# Substitutions in an antibody Fv against a Streptomyces cupin

The target is a Cupin 2 conserved barrel domain-containing protein from Streptomyces.

Target sequence: MHAVLRDRVQNAAAESEVYRIRIQSGAVQCSAHVPCAEEHLLVFSGTARVGPASAPFEVSPGSHARWAADVPHQYEAVGSDVEGVLVVRYPVE

Starting Fv, numbered sequentially along each chain: VH: QVQLVESGGGLVQPGGSLRLSCAASGFTFSRYYMSWVRQAPGKGLEWVSAIGGYDGDTYYADSVKGRFTISRDNSKNTLYLQMNSLRAEDTAVYYCARIGGPFFWASYLDVWGQGTLVTVSS VL: QSALTQPASVSGSPGQSITISCTGTSSNIGYGANVSWYQQHPGKAPKLMIYGDSFRASGVSNRFSGSKSGNTASLTISGLQAGDEADYYCSSVDFSLDQVVFGTGTKVEIK

Modelled complex:
């Protein structure tokens, strides 16, 4: 998965990072973040398989999804490459 | 405070081995990609290697592939660089650095140590 | 190892603006990879100045600004001060090599 940081927004409650992402077909990436992190995905094209590694789910073009990112989670393209926007949200420490 | 402290540098003969350590404090070490960057005397910065916090995925510069091994011990908040088959061109100050974002592909090195000198000569 | 191309030096007078270029290839900056910029004073560790092409690191003066277009990123330092005299490095990921690459470095001189 390729990721390019496009924006960063911080307020008193949280910090959010906005990435343009590309998930290559046939690739799977796993990650875990700091505690209380969550991720939001908007898919522009392709079908993504994302979320907790133990129970991933599919996201279609035009759909939005959210999952906890402080546990092992994955990003996968189902069939074709995926283009989308990923928001990574951290609680302020 | 967020801090990185390198150690283990010194004088070593060509073909020798050396292990560098980097002690991390002030942040949740296991959640961050970590990196080694070196700088030969009077020269620019050269990226050496990186390792993921969760998956332990590793990345190496071509100049060190097969000779250097990056590793980490998350229970000790310590990053390591095992350097084998050392050459004169490996002479440099070696910096430990933290990658500030969750993705290797959007890397930026937001925290740096002060470096440890490795000298490879006869 | 591949390197991003920077001018060897750039000079300016106190209070002026200067721009440092950083040119990559289609597999790094031209692919859209983020660019970061580092300042290094003699005998010191590098310090992050800019990340994500244009975001200033915490505590960095707004006199420092970053931009990117095509294969080239730029660091602009406005209102030059004596403390800005240092070496500056750009960096990006190369997506074909899965490696971090640094620029060749630029010495900024105040004259």

The structures here are computed, and every statement about binding is a prediction drawn from a modeled interface rather than a measurement.

## Design 1: light N34D and light Y51K

Light N34D with light Y51K scores far below the starting design. In CDR-L1, D34 keeps the asparagine's hydrogen bond to the backbone of target L5 and its contact with V4, but no longer rests against L5. Framework residue light Y51 covers target L5 and R8 and hydrogen-bonds to R8, whereas lysine merely puts a positive charge beside that arginine. Repulsion and lost packing probably both contribute.

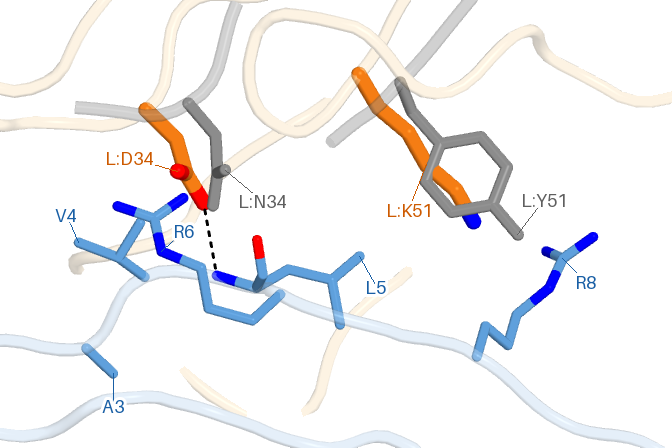
Light Y51K and N34D by target V4, L5 and R8, with old side chains gray, new ones orange and target residues blue. The close-ups each come from a single predicted structure, whose polar contacts are dashed; the discussion ignores those that don't recur across predictions.

## Design 2: light A33Y and light N34I

The calculation strongly disfavors light A33Y plus light N34I relative to the start. Light A33 only grazes target V4, while N34 sits against V4 and L5 and bonds to the L5 backbone. The variant cannot be placed reliably, so its contacts are unknown. Tyrosine may be too large here, and isoleucine has no polar side-chain group to offer the backbone.

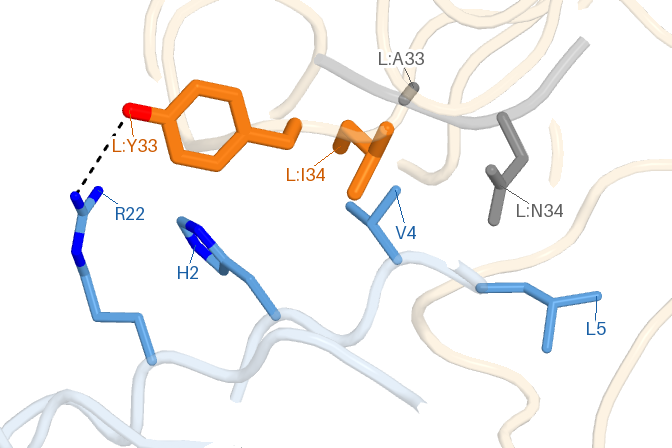
Light A33Y and N34I with target H2, V4, L5 and R22.

## Design 3: heavy A106L and light N34W

Heavy A106L with light N34W is predicted to be severely damaging, and the start remains the running best. Heavy A106, in CDR-H3, lies just within reach of target A3, L5 and Y19, near the strand that light N34 holds. Enlarging both could crowd that strand, but the modeled pose is too uncertain to show it.

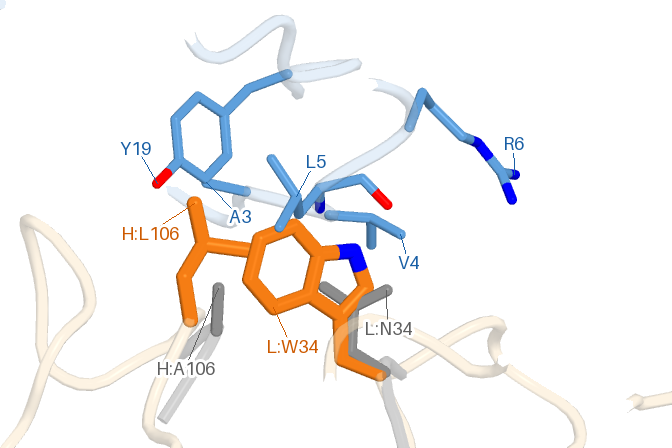
Light N34W and heavy A106L, laid onto the earlier design's pose, by target A3, V4, L5 and Y19.

## Design 4: heavy W105I and light G32W

Heavy W105I with light G32W is favored by the calculation over the start. Light G32 hardly reaches target V4, whereas tryptophan spreads across H2, V4, R20, I21 and R22, a strand surface that plausibly suits a broad, flat ring. Heavy I105 keeps the contact with target H2 and adds A3. Elsewhere, light N34 gains a hydrogen bond to the target A3 backbone, and heavy R31 loses its bond to H33. The substitutions cannot be credited separately, and both are carried forward.

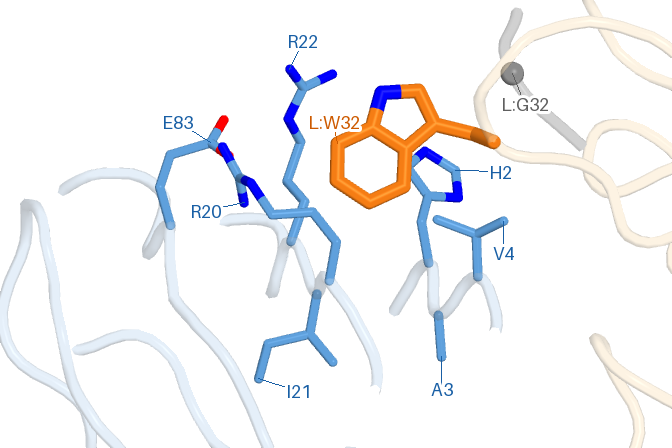
Light G32W with target H2, V4, R20, I21 and R22.

## Design 5: heavy P102R and light F55R

Together, heavy P102R and light F55R are predicted to stabilize the complex, and they join the running best. Heavy R102 retains proline's packing against target Y19, V34 and V88. It adds a salt bridge to E39 and hydrogen bonds to S31, H73 and Y75, while its backbone bonds to E17 and Y19. Arginine seems well matched to this mixed site, with an aliphatic stem for packing and a charged tip for the polar groups.

Light R55 trades phenylalanine's broad contact along target L5 to R8 for packing and a salt bridge at D7, plus a hydrogen bond to the R8 backbone. Heavy R31 also picks up a salt bridge to target E15, so the gain has several possible sources.

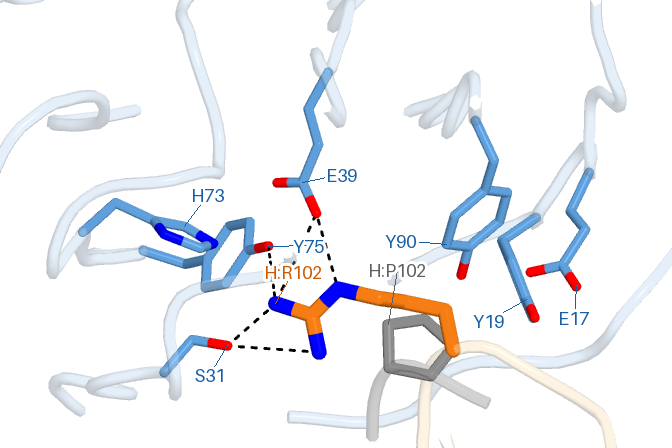
Heavy P102R among target E17, Y19, S31, E39, H73 and Y75.

## Design 6: heavy Y54N and heavy G101A

Heavy Y54N with heavy G101A scores above design 5 and becomes the running best. In CDR-H2, Y54 simply leans on target H33. Asparagine keeps that contact and hydrogen-bonds to both the histidine's side chain and its backbone. Heavy A101, like the glycine, only brushes target E17 and Y19. The new hydrogen bonds are the likelier explanation, although neither substitution is tested alone.

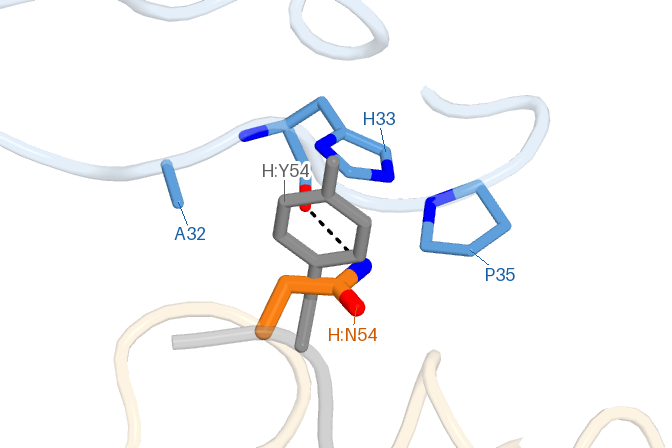
Heavy Y54N beside target A32, H33 and P35.

## Design 7: heavy D55I and heavy R102L

Heavy D55I plus heavy R102L is predicted to be highly deleterious against the running best. Leucine packs against target E17, V88 and Y90, but the E39 salt bridge and arginine's hydrogen bonds disappear. In CDR-H2, I55 still touches target S31 but loses aspartate's packing and hydrogen bond at A32. Hydrophobic contact appears to be a poor replacement for these polar interactions.

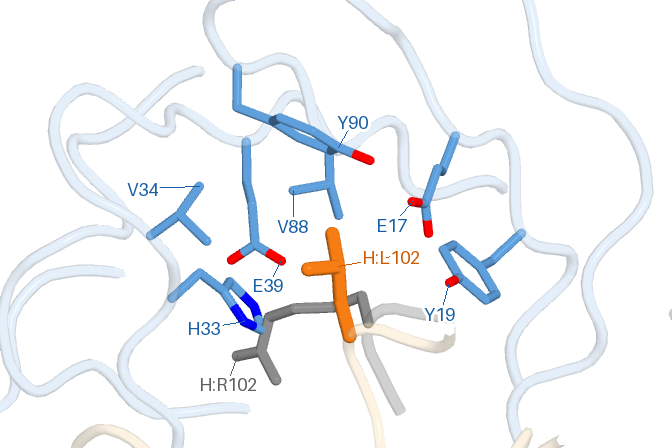
Heavy R102L with target E17, Y19, E39, V88 and Y90.

## Design 8: heavy R31M and light R55Y

With heavy R31M and light R55Y, the design scores far below the running best. In CDR-H1, M31 stays against target P35 and makes a backbone hydrogen bond with V34, but gives up the E15 salt bridge and the Y90 contact. Light Y55 lies along target L5, D7 and R8 and bonds to the R8 backbone, without the D7 salt bridge. Heavy N54 also loses its hydrogen bonds to target H33, so the cost may extend beyond the missing charges.

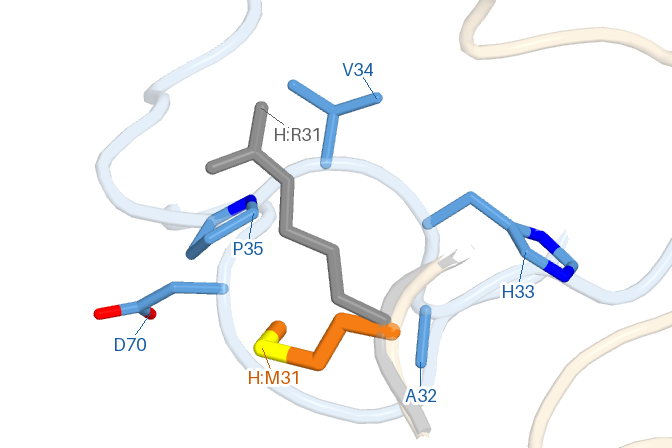
Heavy R31M, with the old binder laid onto the new pose, near target H33, V34 and P35.

## Design 9: heavy R102G and heavy F103M

Heavy R102G with heavy F103M is predicted to destabilize the complex greatly. Glycine makes backbone hydrogen bonds to target E17 and Y90, but has no side chain to reach E39, S31, H73 or Y75. Heavy F103 sits on a largely hydrophobic patch of target M1, A3, Y19, Y75 and L86, and methionine keeps all of this except Y75. The missing arginine therefore looks like the larger cost.

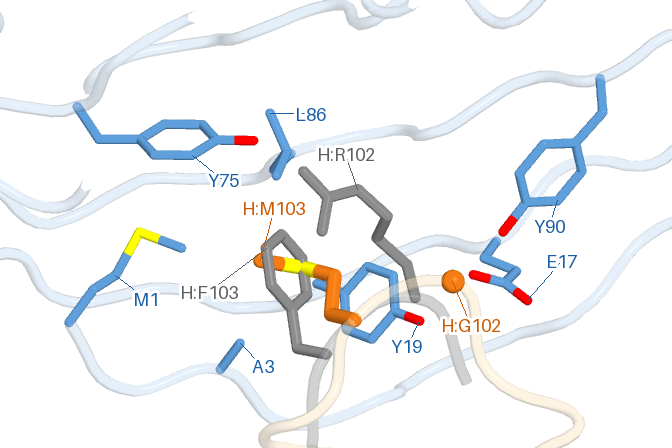
Heavy R102G and F103M with target M1, A3, E17, Y19, L86 and Y90.

## Design 10: heavy R102S and heavy F103M

Heavy R102S with heavy F103M is strongly disfavored by the calculation. Serine preserves the backbone bonds to target E17 and Y19 and adds side-chain bonds to E17 and Y90, but the interactions around E39 are gone. Heavy M103 now contacts only target Y19 and L86. A short polar residue apparently cannot stand in for arginine, at least with methionine beside it.

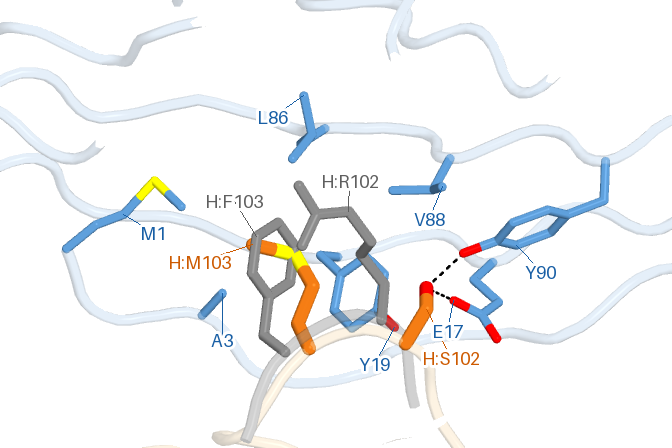
Heavy R102S and F103M with target E17, Y19, L86 and Y90.

## Design 11: heavy R102Y and heavy Y108L

Heavy R102Y combined with heavy Y108L is predicted to be very damaging. No trustworthy pose emerges, leaving only the old contacts to reason from. Tyrosine cannot reproduce the salt bridge from heavy R102 to target E39. Heavy Y108 rests on target L5 and hydrogen-bonds to R8, a bond that a leucine side chain cannot make.

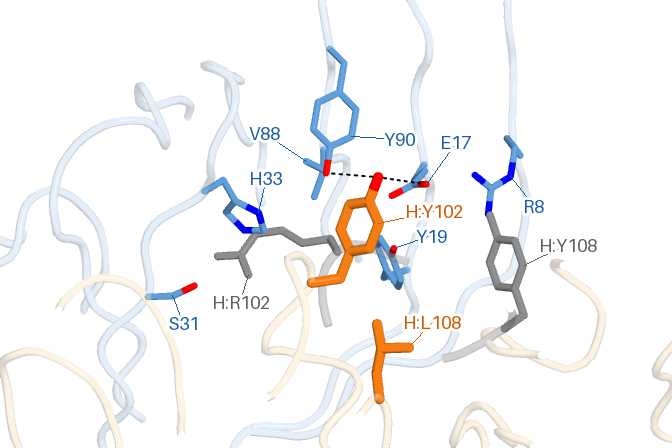
Heavy R102Y and Y108L with target R8, E17, Y19, S31 and Y90.

## Design 12: light W32G and light R55F

Light W32G and light R55F, both returns to starting residues, are together predicted to be about neutral, and design 6 stays the running best. Glycine gives up tryptophan's broad footprint and just grazes target V4. Phenylalanine packs against target R6 and D7 without the salt bridge. Meanwhile, light Y31 gains contact with target H2, and light N34 with L5.

The contacts do not readily explain so little change. Unless the substitutions offset each other, neither light W32 nor R55 contributes much in this background.

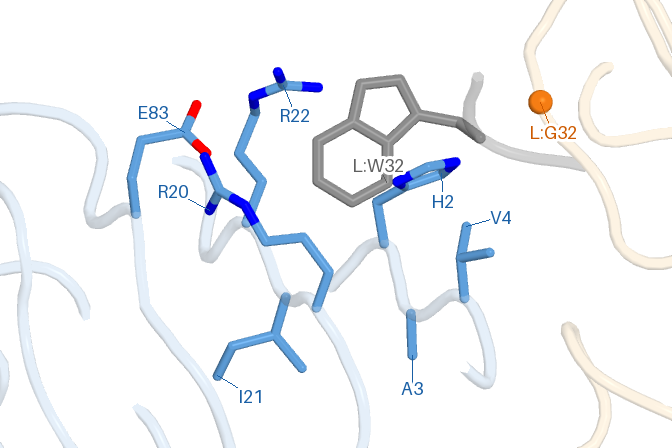
Light W32G with target H2, V4, R20, I21 and R22.

## Design 13: heavy R31Q and light Y31D

Heavy R31Q plus light Y31D scores far below the running best. Glutamine touches target V34 but loses the E15 salt bridge and the packing against P35 and Y90. Light D31 drops tyrosine's hydrogen bond to target R20 and scarcely meets V4 and R6. Heavy N54 and D55 also lose their bonds to the target backbone. As in design 8, replacing heavy R31 coincides with a looser CDR-H2, suggesting that the arginine helps seat this region.

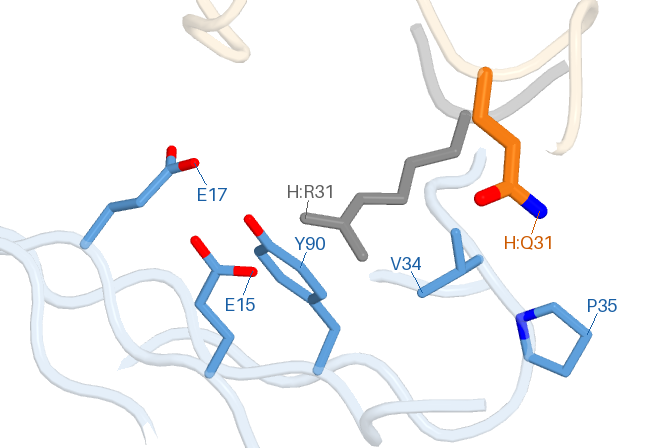
Heavy R31Q near target E15, V34, P35 and Y90.

## Design 14: heavy F103L and heavy I105V

The calculation disfavors heavy F103L with heavy I105V, though less sharply than the preceding design. Of the patch under the phenylalanine, leucine retains only target Y19, and valine all but loses isoleucine's contact with A3. The salt bridge between heavy R31 and target E15 also goes. Both new residues are hydrophobic, so size and shape probably matter here too.

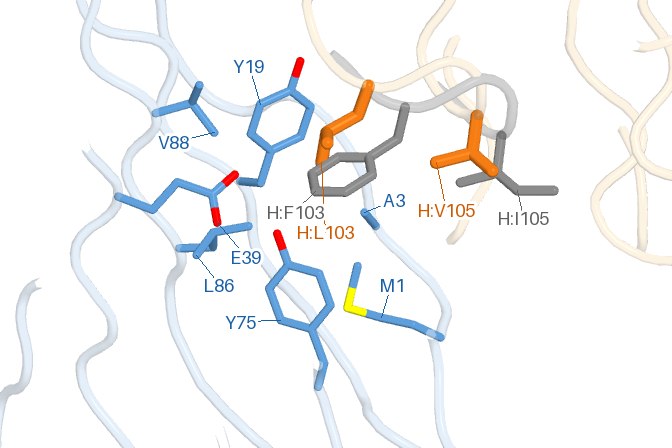
Heavy F103L and I105V with target M1, A3, Y19, Y75 and L86.

## Design 15: heavy I105V and heavy A106R

Heavy I105V with heavy A106R is predicted to destabilize the complex severely. In the running best, heavy I105 rests on target A3 and heavy A106 on Y19. Here the pose shifts, and neither new residue holds a consistent contact. Since I105V also appears in the milder design 14, a reasonable inference is that arginine does not fit the alanine's space.

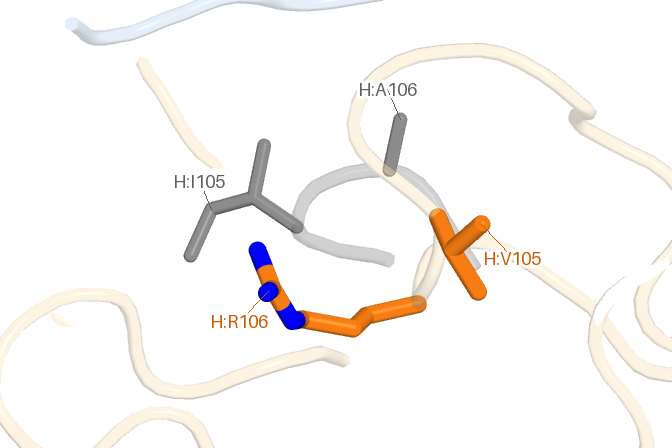
Heavy A106R and I105V, with the old binder laid onto the new pose and no target residue near enough to draw.

## Design 16: heavy A101F and heavy R102G

Heavy A101F with heavy R102G is predicted to be strongly deleterious, leaving the running best unchanged. The binder shifts, and in place of arginine's network glycine makes only a backbone hydrogen bond to target S31. Heavy F101 skims target Y19, C30 and S31, engaging little more than alanine does. Its added bulk apparently cannot make up for the lost arginine.

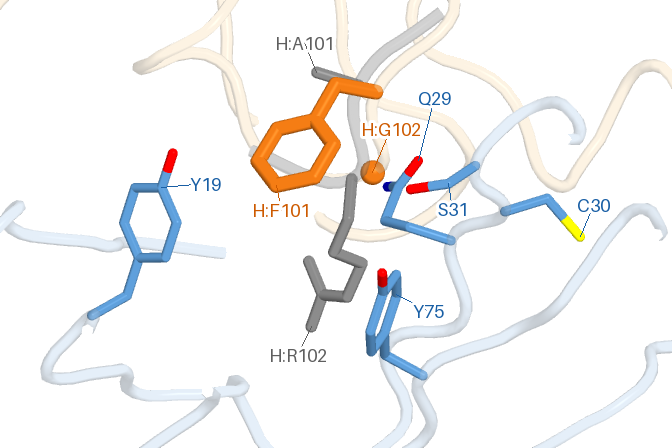
Heavy R102G and A101F, with the old binder laid onto the new pose, near target Y19, C30 and S31.

## The resulting Fv and what the target wants

The overall best is design 6, which carries heavy Y54N, G101A, P102R and W105I with light G32W and F55R. It scores far above the start, and its interface is predicted with confidence.

Final sequence: VH: QVQLVESGGGLVQPGGSLRLSCAASGFTFSRYYMSWVRQAPGKGLEWVSAIGGNDGDTYYADSVKGRFTISRDNSKNTLYLQMNSLRAEDTAVYYCARIGARFFIASYLDVWGQGTLVTVSS VL: QSALTQPASVSGSPGQSITISCTGTSSNIGYWANVSWYQQHPGKAPKLMIYGDSRRASGVSNRFSGSKSGNTASLTISGLQAGDEADYYCSSVDFSLDQVVFGTGTKVEIK

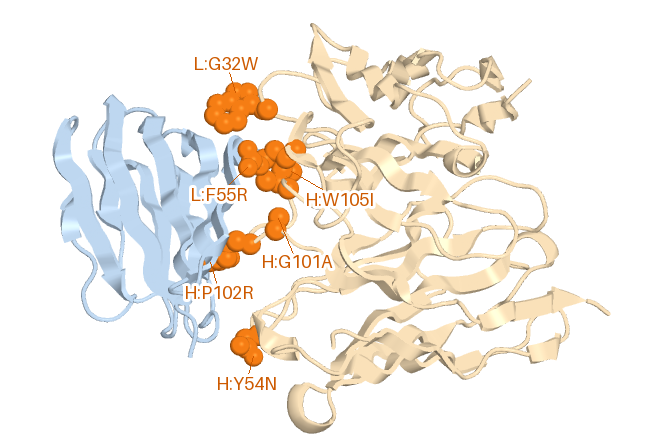
The whole final complex, with the target pale blue, the binder pale orange and side chains that differ from the start as orange spheres.

The predictions favor an interface centered on CDR-H3, though paired substitutions make each assignment an inference. Heavy 102 is best as arginine, long and charged enough to reach target E39 and its polar neighbors. Every design that replaces it, whether with leucine, glycine, serine or tyrosine, scores far lower. Beside it, the models prefer phenylalanine at heavy 103 on the hydrophobic patch, isoleucine at heavy 105 against target A3, and a small residue at heavy 106.

Around that center, they favor arginine at heavy 31 for target E15, and short hydrogen-bonding side chains at heavy 54 and 55 for A32 and H33. Along target V4 to R8, they favor keeping light N34, light Y51 and heavy Y108. Light 32 and 55 appear more permissive despite their contacts. The changes to avoid are bulk at light 34 or heavy 106, positive charge at light 51 beside target R8, and trading the heavy chain's salt bridges for uncharged contacts.